The target is a DNA-binding NtrC family response regulator from Alphaproteobacteria.

Target sequence: MMIDGKRILVVEDEFIVAAMLCDTLEDNGAVPLGPVGRVAEGLTVIAQGGIDAAVLDWNLAGEPGTPLAEALAERGIPFVIATGYGSVEAPFADRPILGKPYISANLIEKLSALF

Starting binder sequence: PSPRFREMHRQLWALSQRARRGELSPKELIRFNWLARQLFERVRRHYPHIARQLGPARDFDKLGRILAQQ

The two are predicted to dock like this:
Amino acid sequence: MMIDGKRILVVEDEFIVAAMLCDTLEDNGAVPLGPVGRVAEGLTVIAQGGIDAAVLDWNLAGEPGTPLAEALAERGIPFVIATGYGSVEAPFADRPILGKPYISANLIEKLSALF
Amino acid sequence: PSPRFREMHRQLWALSQRARRGELSPKELIRFNWLARQLFERVRRHYPHIARQLGPARDFDKLGRILAQQ
Repeated sequence: MMIDGKRILVVEDEFIVAAMLCDTLEDNGAVPLGPVGRVAEGLTVIAQGGIDAAVLDWNLAGEPGTPLAEALAERGIPFVIATGYGSVEAPFADRPILGKPYISANLIEKLSALF
Repeated sequence: PSPRFREMHRQLWALSQRARRGELSPKELIRFNWLARQLFERVRRHYPHIARQLGPARDFDKLGRILAQQ
């Protein structure tokens, strides 16, 4: 598996979605980090290092995901953006995007392509 | 079943009660149906003994009763 052993940060404010993400990552041999549900908390975890990739919910309890995307990009950490509504604006519009609702196979495919 | 799975069930059960009362918006219903499918798919994939007891219906109350017996 391309993601086996990879440390993947889960950024998601809804418990049920975050739990399903962590379960899906573990099913595929990855190590979920977090999950974190707030921008400030995510920035703290990113600053600590040790992250191979991230799944980033574009809207965190009404906060834009942009500061987290900037922090990840600055450190060269690849990421997939999950979104239910709205558009992802430049400069991050070219990142892999998962529209909610998504299936686990599509999530794993997008994450695998980062490596 | 894991504590994470038991908590997922508890929260989705609560949403299902709100859905029965007509309290979920169309967007919330789409999200609820998505997450419900994932929960019951996990039962079939990882807990076949529970899936056999539960049967084919996506019954949050019955799943809760089965989980309480574990």

All structures and effects on binding described here are computed from a model of the interface, not measured.

Round 1 puts Glu7→Trp + Trp34→Asp into the binder, and the variant ranks far worse than the parent sequence, meaning the best design so far. In the parent, binder Glu7 rests on target Phe15, while binder Trp34 lies against target Val17, Lys100, Pro101 and Tyr102 and hydrogen-bonds to the Tyr102 backbone. The variant cannot be placed reliably on the target. Trading that broad indole for a small carboxylate is the likelier culprit, though the two mutations are not separated.

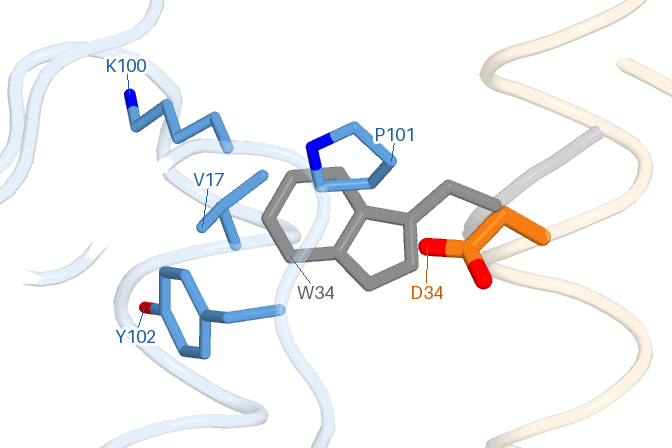
Trp34→Asp, with the old side chain in gray, the new one in orange, and target Val17, Lys100, Pro101 and Tyr102 in blue. The close-ups each come from a single predicted structure, whose polar contacts are dashed; a bond that most other predictions lack is treated as absent in the text.

In round 2, Arg45→Glu ranks about the same, so the parent stays. The arginine, on the binder's second helix, only grazes target Asp27, and the glutamate makes no lasting contact. This position seems too peripheral for even a charge reversal to matter.

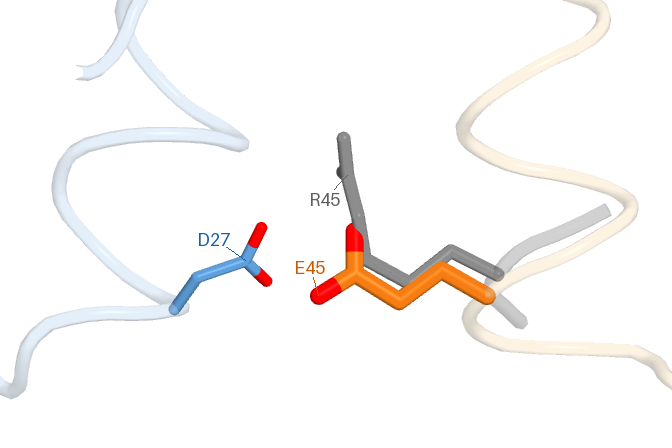
Arg45→Glu beside target Asp27.

Round 3 tries Arg4→Lys + Leu12→Phe and ranks far worse. On the binder's first helix, Arg4 normally lies over target Ala19 and forms salt bridges with target Asp23 and Glu26, while Leu12 meets target Ile16. No dependable pose emerges for the variant. Lysine keeps the charge but may not span both carboxylates as a guanidinium can, and phenylalanine may crowd Ile16.

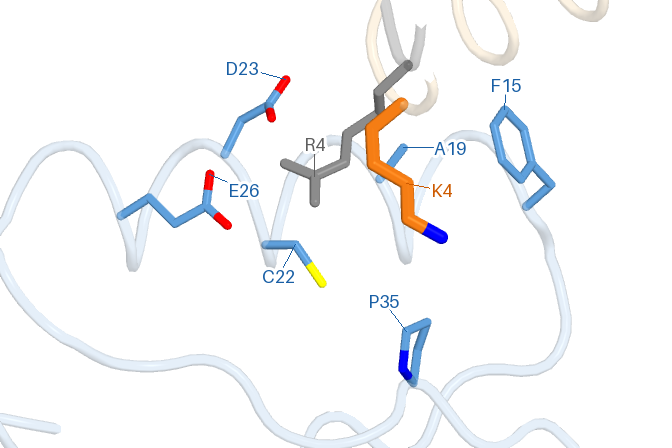
Arg4→Lys, overlaid on the parent's pose, near target Ala19, Asp23 and Glu26.

With Leu15→Ala + Ile30→Gln, round 4 ranks far worse. Binder Leu15 only brushes target Ile16, as binder Ile30 does target Pro101, yet the modelled binding mode becomes uncertain. Such light contacts hardly explain the drop; perhaps one or both hydrophobic side chains help hold the binder's own helices in place.

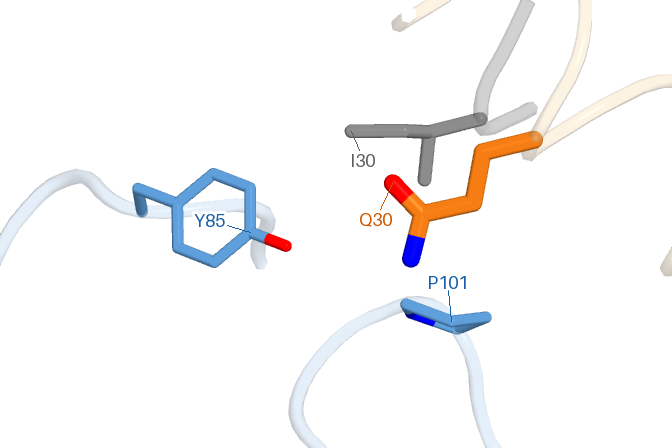
Ile30→Gln with target Tyr85 and Pro101.

Ile30→Lys, alone in round 5, ranks worse. The isoleucine's glancing contact with target Pro101 disappears, and the lysine finds no stable partner. A nonpolar side chain probably suits the edge of that proline ring better than a flexible, charged one.

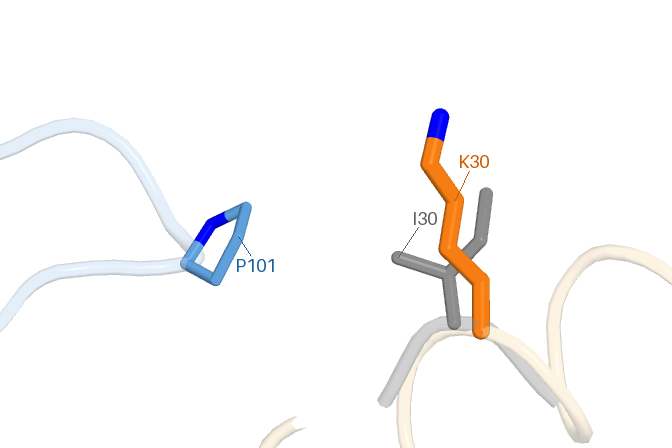
Ile30→Lys next to target Pro101.

Round 6 combines Leu12→Glu + Leu15→Phe, and the pair ranks worse. Binder Glu12 still lies against target Ile16, whereas binder Phe15 loses the leucine's faint touch on that residue. A carboxylate is costly to desolvate against a hydrocarbon surface, which could account for the result, but the new ring may contribute too.

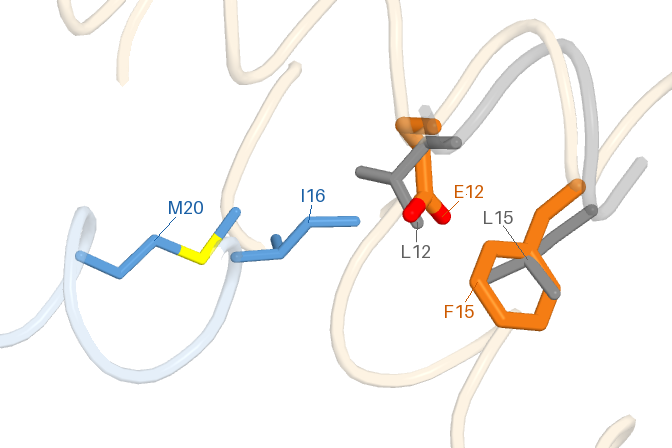
Leu12→Glu + Leu15→Phe with target Ile16 and Met20.

Met8→Ala + Arg31→Glu ranks worse in round 7. Binder Met8 sits against target Ile16 and Ala19, where alanine only skims the surface. Binder Arg31 forms salt bridges with target Glu12 and Glu14, albeit close to the target's positive Lys100; glutamate gives these up and brings its own negative charge near Glu14. Poorer packing and repulsion are both plausible causes.

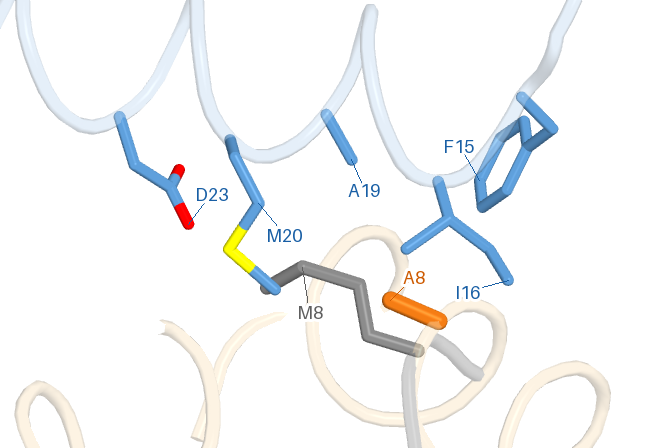
Met8→Ala among target Phe15, Ile16, Ala19 and Met20.

Round 8, Gln11→Arg, leaves the ranking essentially unchanged and is not kept. Arginine lies across target Phe15 and Ile16 as glutamine does, presumably using its aliphatic stem. Binder Trp34 loses contact with target Val17, at no evident net cost.

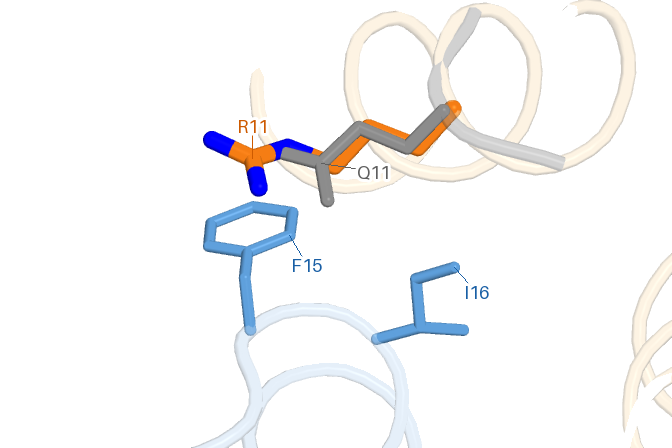
Gln11→Arg with target Phe15 and Ile16.

In round 9, Ser2→Thr ranks better and becomes the parent sequence. Neither residue, in the loop at the binder's N-terminus, keeps any contact with the target, so the contacts offer no explanation. An effect on how the first helix begins is possible.

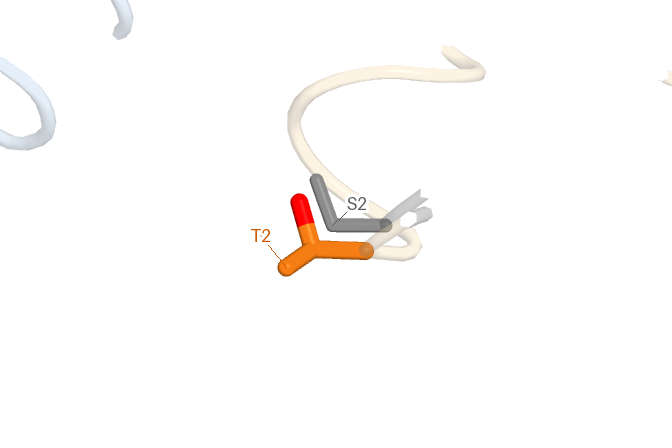
Ser2→Thr, with no target residue near enough to be drawn.

Round 10 brings Gln11→Tyr + Arg31→Glu, which ranks far worse than the new parent. The tyrosine keeps target Ile16 but loses target Phe15, and binder Met8 picks up a contact with Ile16 that this parent lacks. Binder Glu31 again replaces a salt bridge to target Glu14 with a like charge. Both variants carrying it fall, which points to repulsion, although each has a second mutation.

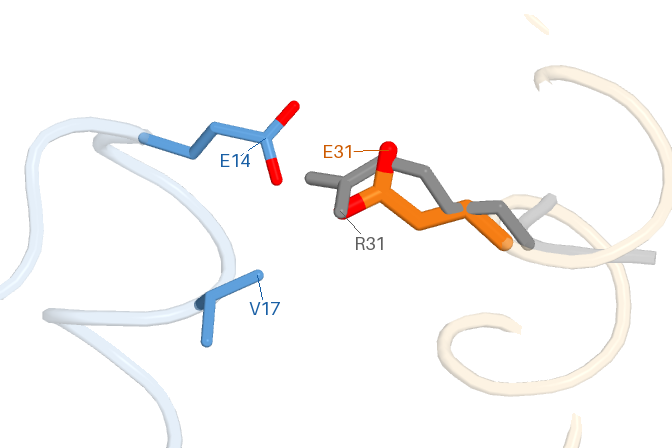
Arg31→Glu near target Glu14 and Val17.

Arg45→Asn + His49→Asp ranks better in round 11, and both mutations are carried forward. These positions, on the binder's second and third helices, have no persistent target contact before or after. Any benefit is presumably indirect, and it cannot be assigned to either mutation.

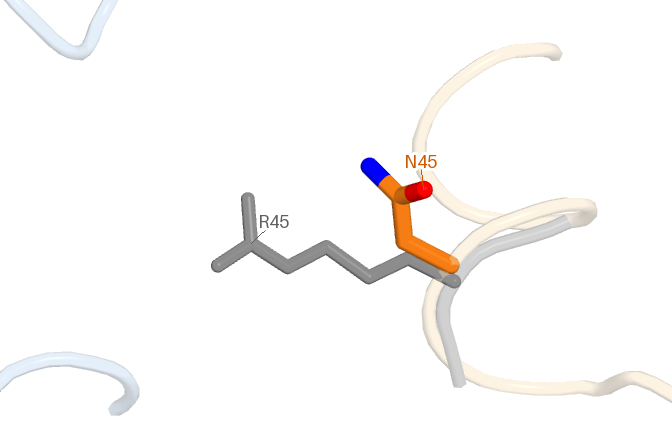
Arg45→Asn, with no target residue within drawing range.

Round 12 makes Glu7→Phe, and the design ranks worse. The ring rests on target Phe15, just as the glutamate does, but binder Gln11 loses its own contact there. Added packing of binder Arg4 on target Asp23 and a new hydrogen bond from binder Gln38 to target Ser104 do not compensate. The bulkier residue may simply displace its neighbour from Phe15.

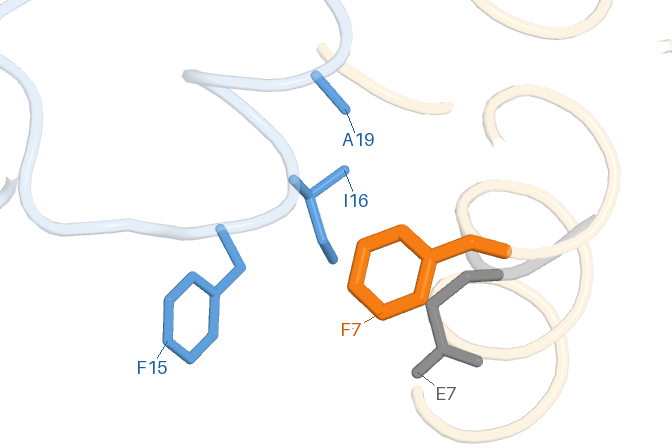
Glu7→Phe with target Phe15, Ile16 and Ala19.

In round 13, Arg37→Gly + Gln38→Val ranks better and takes over as the parent sequence. Binder position 37 stays clear of the target either way, while binder Val38 inherits the glutamine's contact with target Met20. Binder Arg31 stops packing against target Glu14 but retains the salt bridge. A compact hydrophobe is a natural partner for methionine, so valine is the tempting explanation, but it is never tested without the glycine.

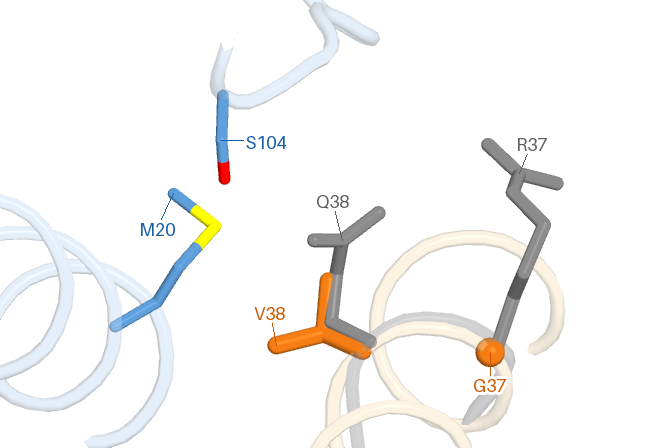
Arg37→Gly + Gln38→Val with target Met20 and Ser104.

Round 14 changes only Arg42→Gln and ranks far worse. Glutamine still reaches target Asp23 from the binder's second helix, but the salt bridges to target Asp23 and Asp27 are gone. Since the packing survives and nothing else is mutated, this is good evidence that the predicted interface depends on positive charge opposite these aspartates.

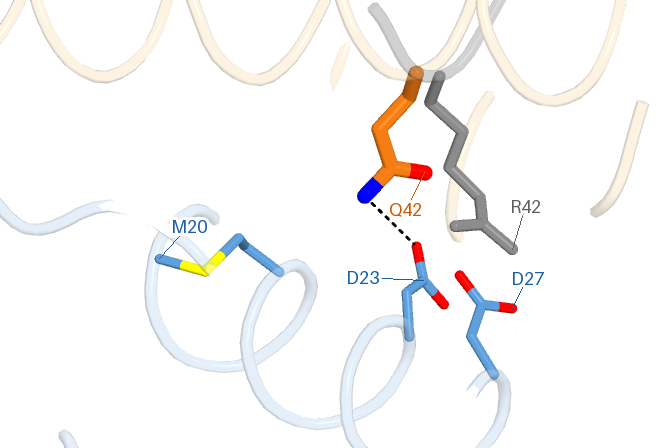
Arg42→Gln with target Met20, Asp23 and Asp27.

The round 15 pair, Arg4→Glu + Met8→Phe, ranks far worse. In the parent both binder residues touch target Ala19, and the arginine bridges target Asp23 and Glu26. The variant has no trustworthy pose to inspect, but glutamate would be expected to repel those acids, and a rigid ring may not fit where methionine does.

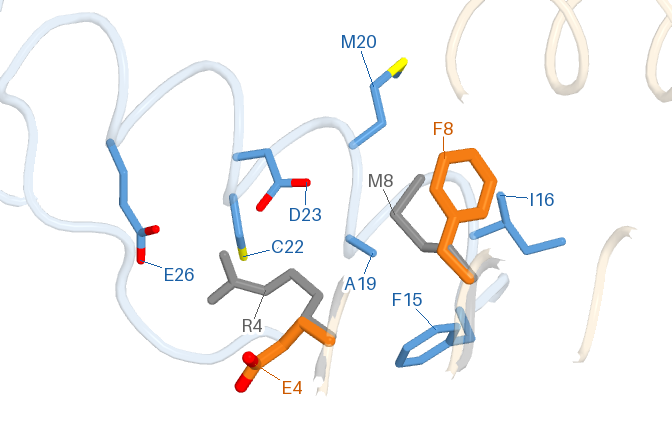
Arg4→Glu + Met8→Phe, superimposed on the parent's pose, with target Ile16, Ala19, Asp23 and Glu26.

For Arg4→Lys + Leu35→Phe in round 16, the ranking is far worse. Binder Leu35 normally nestles against target Ile16 and Val17, where phenylalanine could be too large, and lysine may weaken the bridges to target Asp23 and Glu26. Again the binder cannot be positioned with confidence. That holds for every variant lacking Arg4, which suggests the arginine matters, although it is never replaced alone.

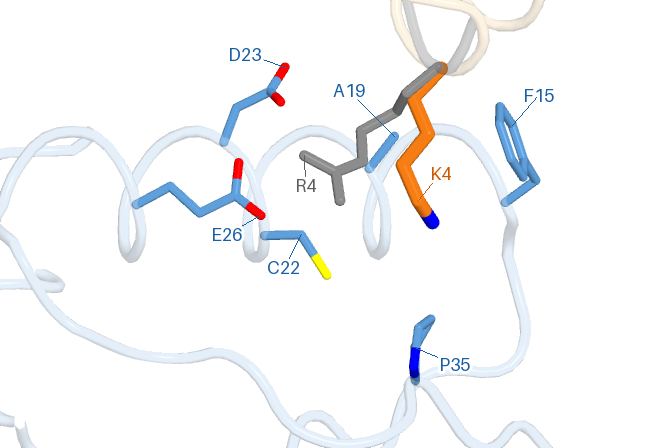
Arg4→Lys, placed on the parent's pose, with target Ala19, Cys22, Asp23 and Glu26.

Round 17, Thr2→Ser + Arg31→Thr, ranks about level with the parent, which is retained. Binder position 2 remains away from the target, and binder Thr31 gives up the salt bridge to target Glu14 without forming another contact. That bridge therefore looks dispensable here, and any harm from glutamate at position 31 more likely comes from repulsion than from losing arginine.

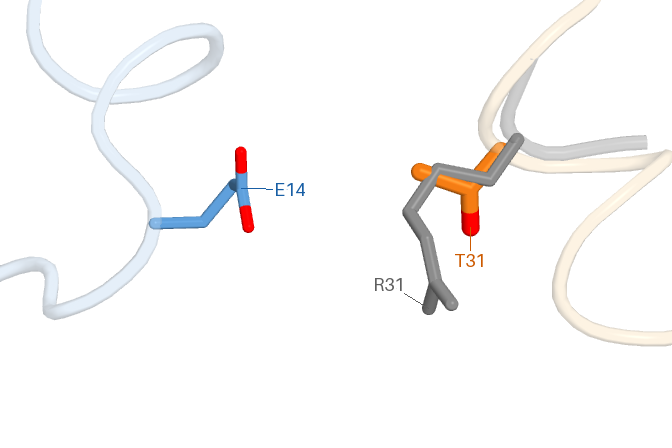
Arg31→Thr beside target Glu14.

The best design overall is the one from round 13, carrying Ser2→Thr + Arg37→Gly + Gln38→Val + Arg45→Asn + His49→Asp. It ranks far better than the start, and its interface is predicted with confidence.

Final binder sequence: PTPRFREMHRQLWALSQRARRGELSPKELIRFNWLAGVLFERVRNHYPDIARQLGPARDFDKLGRILAQQ

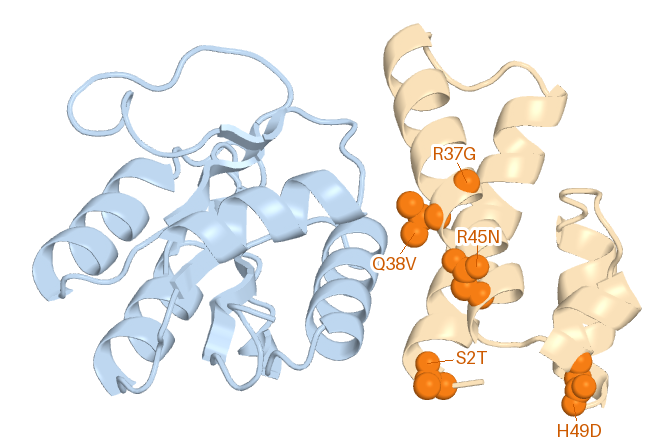
The whole final complex, with the target in pale blue, the binder in pale orange, and side chains that differ from the start as orange spheres.

The predictions favor a binder that covers the target's hydrophobic patch, from Phe15 to Met20, and sets arginines against the acids beside it. The clearest case is binder Arg42, opposite target Asp23 and Asp27. Binder Arg4, opposite target Asp23 and Glu26, also appears important, and lysine may be no substitute.

On the binder's second helix, the favored surface has Trp34 reaching from the patch to the target's Lys100–Tyr102 loop, with aliphatic residues around it: Ile30 on target Pro101, Leu35 on target Ile16 and Val17, and Val38 on target Met20. The first helix supplies Met8 against target Ala19 and Leu12 against target Ile16, while Glu7 and either glutamine or arginine at position 11 cover target Phe15.

The predictions argue against neutralizing binder position 42, putting lysine at 30 or placing an aromatic ring at 7. With less certainty, because the evidence comes from paired mutations, they also disfavor acids at binder positions 4, 12, 31 and 34, new aromatic bulk at 8, 11, 12, 15 and 35, and trimming 8 or 15 to alanine. Positions away from the interface are worth varying as well, since some of the predicted gains arise where the binder makes no steady contact with the target.